# Mutating a nanobody against a putative nucleotidyltransferase

The target is a putative nucleotidyltransferase from Desulfosporosinus.

Target sequence: MHTPTTINIIVALLANKAKEIASDKLVKVILYGSYARGDYEEWSDIDVMVLVNGDDQTTKLFEQELWKYCNDLELNYDVVLSVIVKDYNHFQNWKNVLPFYANVQNEGVVVNA

Starting nanobody, numbered sequentially along the chain: QVQLVEYGGGSVQAGGYLRLSCVASGSRLKLYDVGWYRQAPGKERELVASITRGGSTNYADSVKGRFTISRDNAKNTVYLQMNSLKPEDTAVYYCAAWRVSRPGLNYWGQGTQVTVSS

Co-folded model of the target and the binder:
Amino acid sequence: MHTPTTINIIVALLANKAKEIASDKLVKVILYGSYARGDYEEWSDIDVMVLVNGDDQTTKLFEQELWKYCNDLELNYDVVLSVIVKDYNHFQNWKNVLPFYANVQNEGVVVNA
Amino acid sequence: QVQLVEYGGGSVQAGGYLRLSCVASGSRLKLYDVGWYRQAPGKERELVASITRGGSTNYADSVKGRFTISRDNAKNTVYLQMNSLKPEDTAVYYCAAWRVSRPGLNYWGQGTQVTVSS
């Protein structure tokens, strides 16, 4: 059903799409959550953070485009994707303060950095 | 591309019933919260009933006890059973789907007309 190889393929496809959308603004793609920790269950979300150089408006536009692509991946691979797009500088400034960002920093696996 | 299509609208006498269906394609509806909305001419669109992906339901006061929302994820379909219909239930009924994790990305059907005559 959801093998590590399948997850790696899905995340790579998502990272390629993020590069297509954000071009030179893309900084990093990070897999986090249960799939990064290895303690996922059958319908656990595949949690991905996409870090870009961009203000709130730009990150929101990239996020909405990625969500449309996520619909295709979810249908084709029968998975649940949770993708968020954040400004890289904002993440760097808050990663030791906000519990969510600290968790992403500590458990995250960089994909196509 | 996610698409929603409503079925089951029509004309019925007051006190009657109808069952609406919202059929999805291009995604698995089990991942979504789904709502039925209605809009009468000259009025704002209003939420009638909703069902979360976990099955919790909510209803507008005007329809409580008369309408029941349900989902069949295997058929990629959400239903609205409308009993004890009143003329004030006359409207175009729309289904909508959204995910809490994807705010601002909502999908809407094109609507189905429900007409209740006295």
């Amino acid at each position: 059903m959801h093998t590590p190889t399948t997850i790696n393929i899905i995340v790579a496809l998502l990272a390629n799409k993020a590069k297509e959308i954000a071009s030179d603004k893309l900084v990093k793609v990070i897999l986090y959550g249960s799939y990064a920790r290895g303690d996922y269950e059958e319908w656990s979300d595949i949690d991905v953070m996409v870090l870009v150089n961009g203000d709130d408006q730009t990150t929101k536009l990239f996020e909405q485009e990625l969500w449309k692509y996520c619909n295709d991946l979810e249908l084709n691979y029968d998975v649940v994707l949770s993708v968020i797009v954040k400004d890289y500088n904002h993440f760097q400034n808050w990663k030791n303060v906000l519990p969510f960002y600290a968790n992403v920093q500590n458990e995250g696996v960089v994909v196509n950095a | 591309q996610v698409q929603l299509v409503e079925y089951g609208g029509g004309s019925v006498q007051a006190g009657g019933y109808l069952r609406l269906s919202c059929v999805a394609s291009g995604s698995r509806l089990k991942l979504y919260d789904v709502g039925w909305y209605r809009q009468a001419p000259g009025k704002e669109r209003e939420l009638v009933a909703s069902i979360t992906r976990g099955g919790s339901t909510n209803y507008a006061d005007s329809v409580k006890g008369r309408f029941t929302i349900s989902r069949d994820n295997a058929k990629n379909t959400v239903y609205l059973q409308m009993n004890s219909l009143k003329p004030e239930d006359t409207a175009v009924y729309y289904c909508a789907a959204w995910r809490v994790s994807r705010p601002g990305l909502n999908y809407w059907g094109q609507g189905t007309q429900v007409t209740v005559s006295s």

Every structure here, and every gain, loss or tie in binding, is computed rather than measured.

## 1. Positions 26, 28 and 101

The first mutant changes G to L at position 26 and R to Q at position 28 in CDR1, and S to G at position 101 in CDR3. The starting nanobody has no reliable placement on the target, so its contacts are unknown. The prediction: a worse binder. The mutant cannot be placed reliably either.

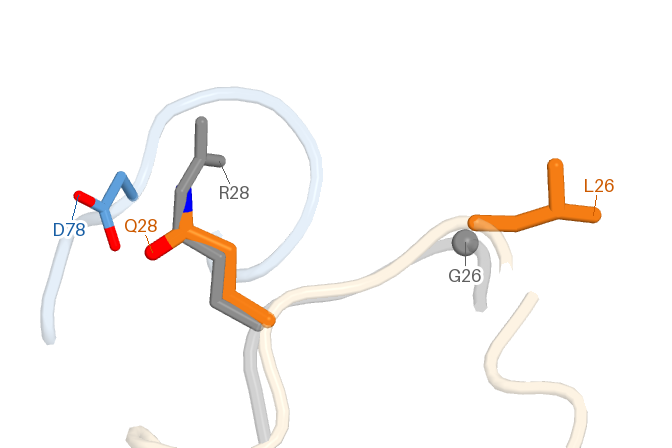
R to Q at position 28 and G to L at position 26 near target D78, with the old binder overlaid on the new pose (old side chains gray, new orange, target blue). These views use one predicted model apiece and draw its polar contacts as dashes; the text goes by what most predictions agree on, which may be fewer bonds.

## 2. Position 102

The starting design now takes R to Y at position 102 in CDR3. By the model's reckoning, this is a weaker binder. Both poses are uncertain, so contacts offer no explanation.

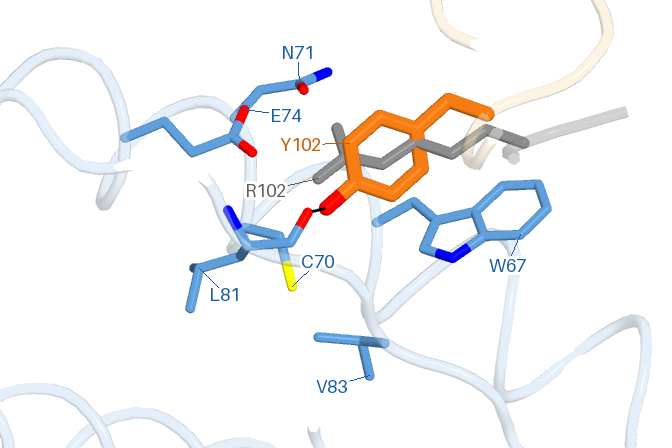
R to Y at position 102, with target W67, N71 and E74.

## 3. Position 27

Next comes S to A at position 27, removing a hydroxyl from CDR1. Predicted binding improves, and this mutant becomes the incumbent, the design that subsequent mutations build on. A credible pose emerges, with A27 against target N71. A small nonpolar side chain may help seat the loop.

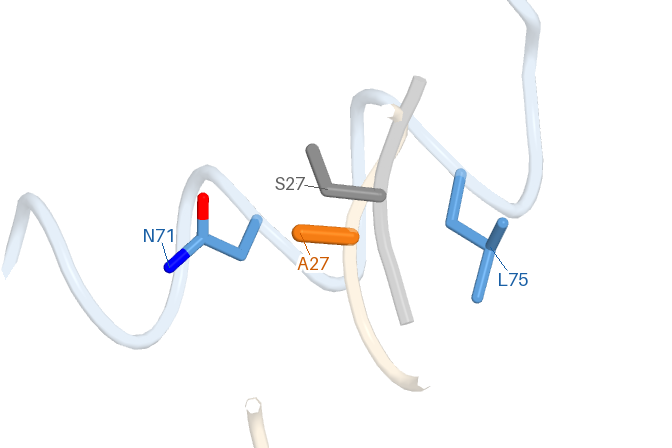
S to A at position 27, with target N71 and L75.

## 4. Position 105

L to Y at position 105 replaces a CDR3 leucine resting on W67 and K68 of a target helix. Modelled recognition is poorer. The tyrosine meets target Q64 and W67, and binder R102 gains a hydrogen bond to target N71, but binder P103 leaves W67. The larger ring may displace its neighbours in this background.

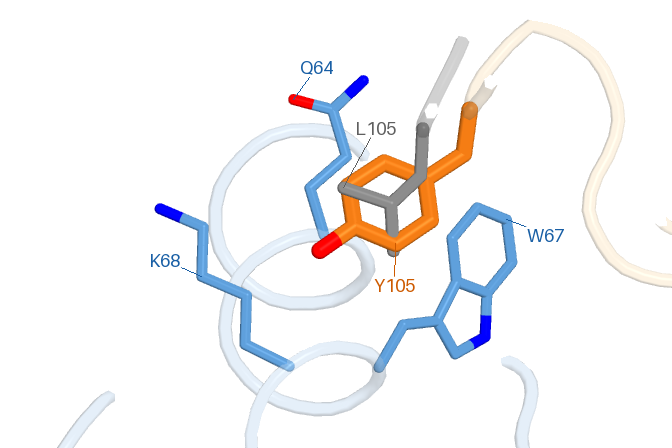
L to Y at position 105, with target Q64, W67 and K68.

## 5. Positions 27, 28 and 100

This mutant combines A to S at position 27, R to S at position 28 and V to E at position 100. A27 touches target N71, while V100 in CDR3 has no lasting contact. R28 lies against target L75 and D78, hydrogen-bonds to the backbone of E74 and L75, and forms a salt bridge with D78.

The prediction: a far worse binder. The pose becomes uncertain. Removing arginine and adding an acid plausibly suits this acidic surface badly, though no mutation is isolated.

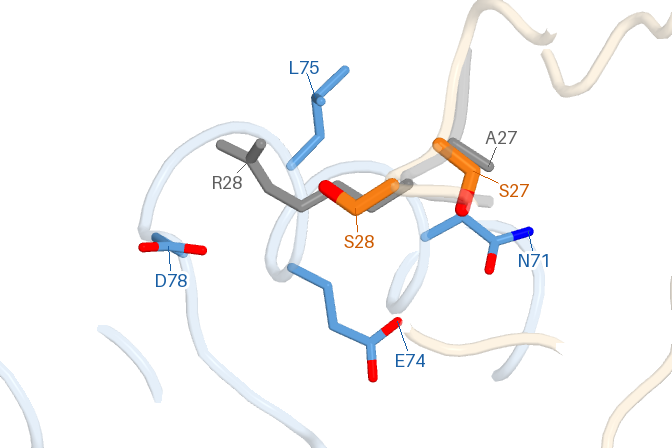
R to S at position 28 and A to S at position 27, with target N71, E74, L75 and D78.

## 6. Position 107

Y to F at position 107 removes a CDR3 hydroxyl from a residue that hydrogen-bonds to target N71. The model rates this a weaker binder than the incumbent. Phenylalanine only grazes N71, and a new bond from binder R102 to N71 apparently fails to compensate here.

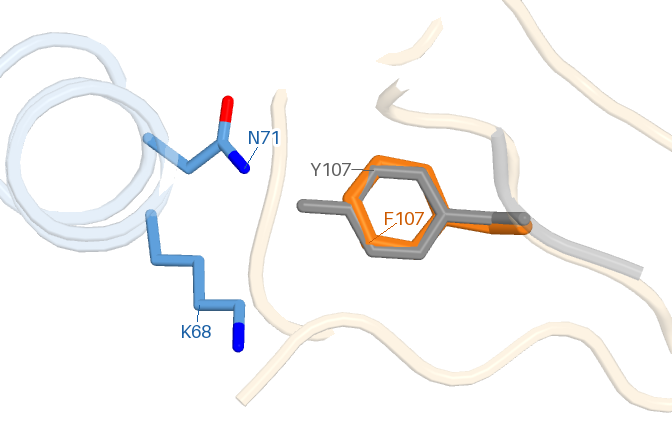
Y to F at position 107, with target K68 and N71.

## 7. Position 32

Y to K at position 32 replaces another hydrogen-bond partner of target N71, this time in CDR1. Predicted binding suffers greatly, and no dependable pose remains. The aromatic ring may support the binding loops in a way flexible lysine cannot.

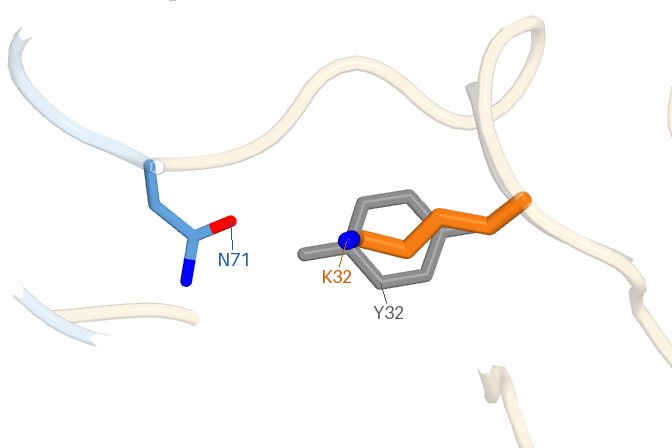
Y to K at position 32 near target N71, with the mutant overlaid on the earlier pose.

## 8. Positions 31, 32 and 105

Here L to H at position 31 and Y to W at position 32 accompany L to Y at position 105. On the target, L31 touches E74, Y32 bonds to N71, and L105 rests on W67 and K68. Modelled recognition is better, and all three mutations enter the incumbent.

H31 lies against target W43 and V80 and hydrogen-bonds to D78, while W32 only brushes N71. Y105 keeps the leucine's partners and adds a bond to N71. Binder R53 gains a salt bridge to target D45, and binder R102 trades its bond to the L81 backbone for bonds to N71 and the W67 backbone. A27 loses N71, and R28 loses the E74 backbone.

Since Y105 alone was unfavorable, its effect probably depends on the CDR1 mutations or is outweighed by them.

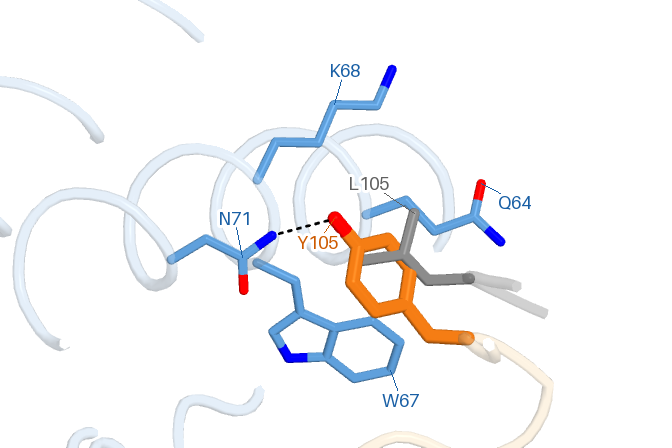
L to Y at position 105, with target Q64, W67, K68 and N71.

## 9. Position 107

Y to F at position 107 returns, with the tyrosine again bonded to target N71. The prediction: a better binder, and the new incumbent. F107 makes only glancing contact, as before. With binder R102 and Y105 already bonding to N71, the hydroxyl may now be dispensable, although the contacts do not explain an actual gain.

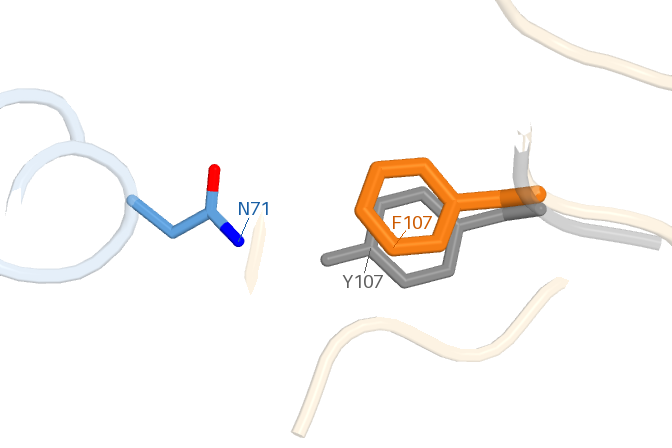
Y to F at position 107, with target N71.

## 10. Position 30

K to S at position 30 shortens a CDR1 lysine that lies against target W43 and forms a salt bridge with D78. By the model's reckoning, this is a weaker binder than the incumbent. Serine holds neither partner, and new packing of binder H31 against D78 seems insufficient to replace them.

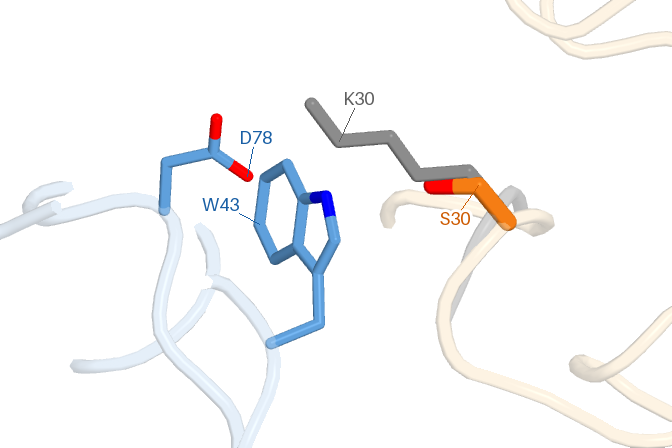
K to S at position 30, with target W43 and D78.

## 11. Positions 26, 28 and 101

The mutations are G to E at position 26, R to K at position 28 and S to Y at position 101. G26 skims target L75, R28 grips L75 and D78, and S101 skims W67 and S82. Predicted binding suffers greatly.

K28 keeps the salt bridge but loses the L75 backbone bond, while E26 and Y101 add almost no contact. Binder R102 switches its backbone partner from target W67 to L81. Any of these changes could contribute.

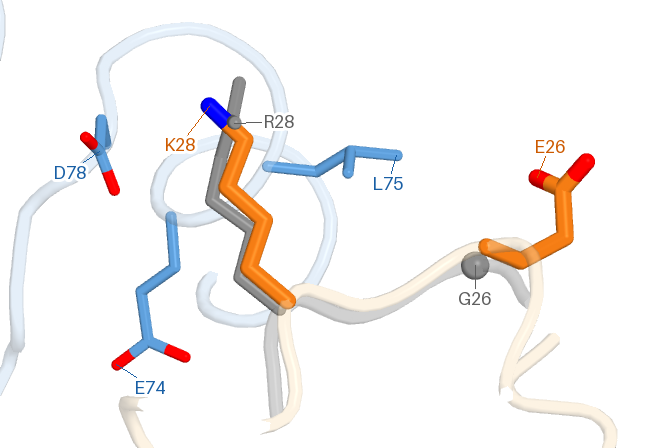
R to K at position 28 and G to E at position 26, with target E74, L75 and D78.

## 12. Position 99

R to N at position 99 replaces a CDR3 arginine that forms a salt bridge with target E74. Modelled recognition is far poorer. The short, neutral asparagine merely grazes target V80, and binder R102 again switches to the L81 backbone. The lost charge pair is the likely cause.

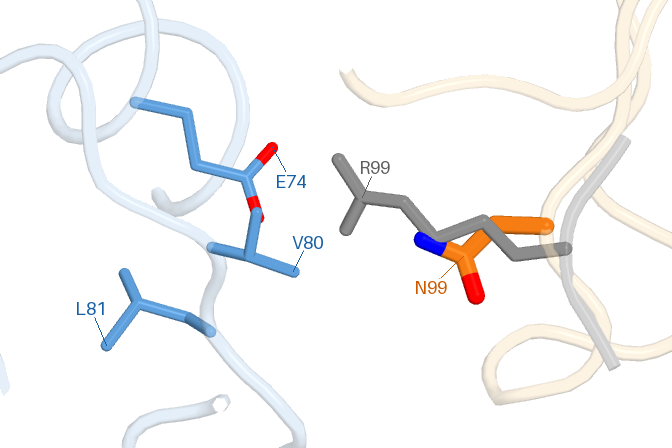
R to N at position 99, with target E74, V80 and L81.

## 13. Positions 28, 30 and 32

This mutant carries R to K at position 28, K to L at position 30 and W to Q at position 32. R28 and K30 both pair with target D78, and W32 lightly touches N71 and E74. The prediction: a far worse binder.

K28 retains its salt bridge without the L75 backbone bond, L30 and Q32 make no stable contact, and binder H31 loses its bond to D78. The thinner network around D78 probably contributes.

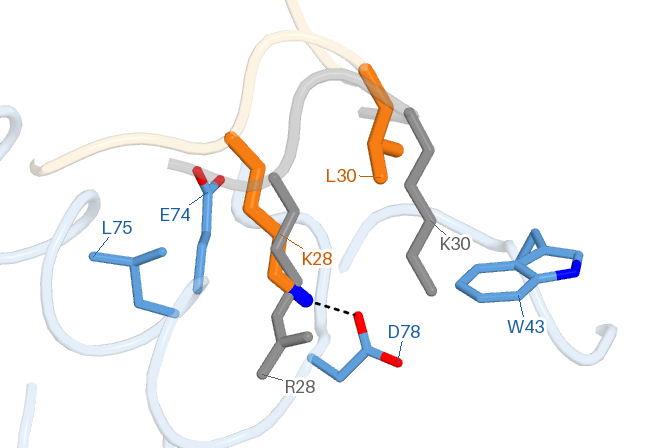
R to K at position 28 and K to L at position 30, with target W43, L75 and D78.

## 14. Position 30

K to L at position 30 now comes alone, replacing the lysine beside target W43 and D78. The model rates it a much weaker binder than the incumbent. Leucine engages neither residue, although binder R99 and R102 gain bonds to the target's L81 backbone. Together with serine, this suggests that the site needs lysine's reach and charge.

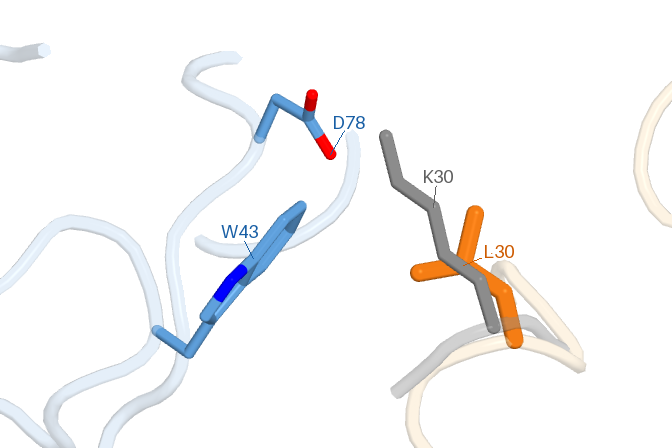
K to L at position 30, with target W43 and D78.

## 15. Positions 28, 101 and 102

R to Y at position 28 joins S to R at position 101 and R to K at position 102. R28 holds target L75 and D78, S101 skims W67 and S82, and R102 engages W67, N71 and E74. Predicted binding is essentially unaffected, and the incumbent stays.

Y28 keeps the packing and backbone bond but has no salt bridge. R101 pairs with target D45 and D47, touches S82 and hydrogen-bonds to the target's own Y32. K102 retains the W67 packing and E74 salt bridge but loses the hydrogen bonds. Gains and losses plausibly cancel.

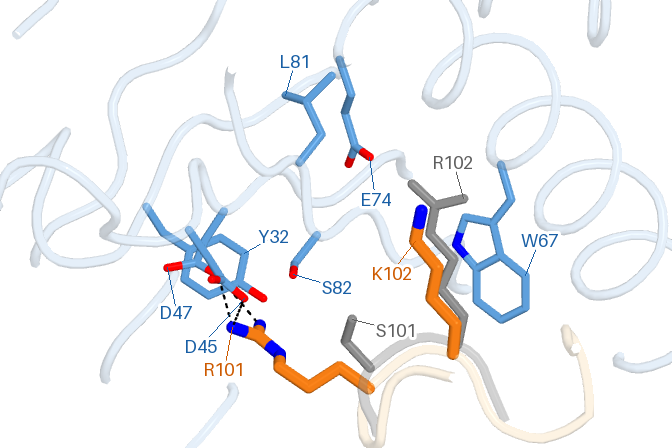
R to K at position 102 and S to R at position 101, with target Y32, D45, D47, W67 and E74.

## 16. Positions 26, 32 and 105

The mutations are G to W at position 26, W to V at position 32 and Y to F at position 105. G26 and W32 scarcely meet the target, whereas Y105 rests on its W67 and K68 and bonds to N71. Modelled recognition is far poorer, with no trustworthy pose. Added bulk, the missing ring or the missing hydroxyl could each be responsible.

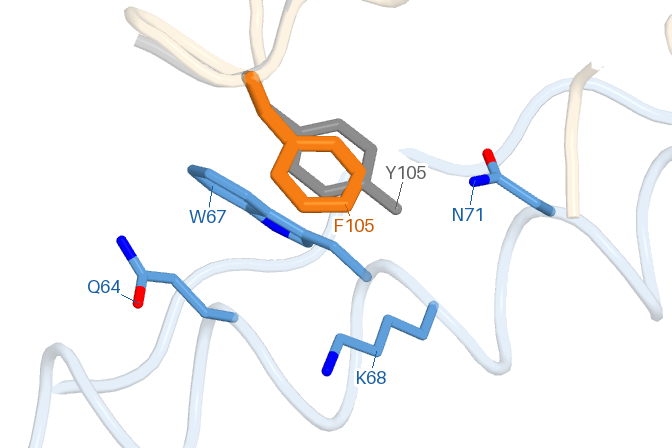
Y to F at position 105, with target Q64, W67, K68 and N71.

## 17. Position 103

P to Y at position 103 replaces a CDR3 proline seated against target W67. The prediction: a worse binder. Tyrosine only brushes target K60 and W67. Proline's compact, rigid ring probably both fits the tryptophan and shapes the loop.

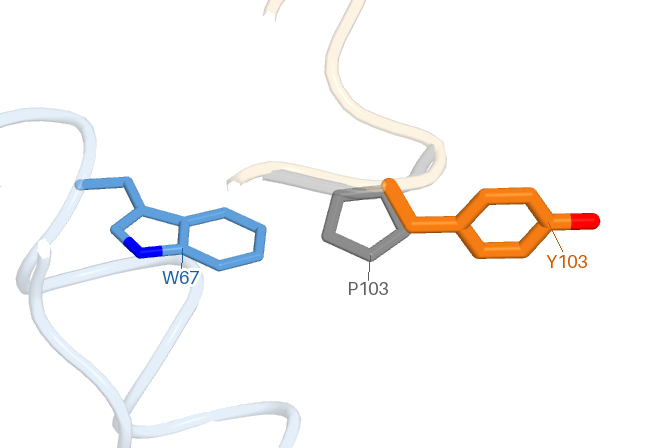
P to Y at position 103, with target W67.

## What this target wants

The best design overall is mutant 9, predicted to bind far better than the start and with a confidently modelled interface. It carries A27, H31, W32, Y105 and F107.

Its sequence: QVQLVEYGGGSVQAGGYLRLSCVASGARLKHWDVGWYRQAPGKERELVASITRGGSTNYADSVKGRFTISRDNAKNTVYLQMNSLKPEDTAVYYCAAWRVSRPGYNFWGQGTQVTVSS

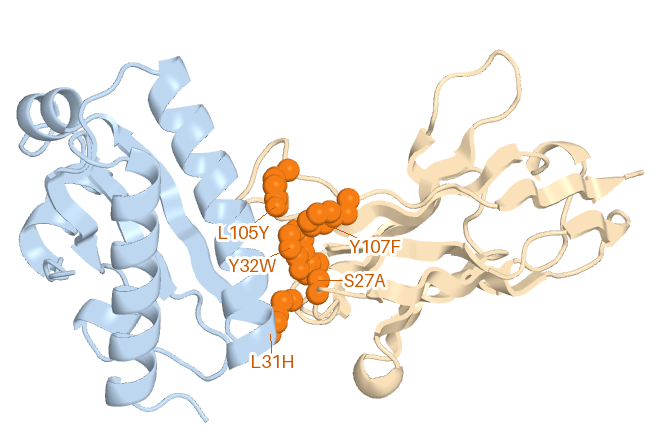
The final complex, with the target pale blue, the binder pale orange and side chains that differ from the start as orange spheres.

The predictions favor long, positive side chains facing the target's acids: binder K30 and R28 at D78, R99 and R102 at E74, and R53 at D45. Single mutations support K30 and R99 most directly. At position 28, bonding to the target's L75 backbone may matter more than charge.

They also favor rings against the target's tryptophans: binder H31 at W43, and P103 and Y105 at W67. Binder R102 and Y105 supply hydrogen bonds to target N71, and in that setting phenylalanine is preferred at position 107. Alanine is favored over serine at position 27, and position 32 appears to need an aromatic residue despite making little contact.

The models argue against neutralizing positions 30 or 99, removing the ring at 32, or putting tyrosine in place of P103. Mutations at 105 and 107 are best judged alongside the rest of the interface, because the same substitution can fare differently in another background.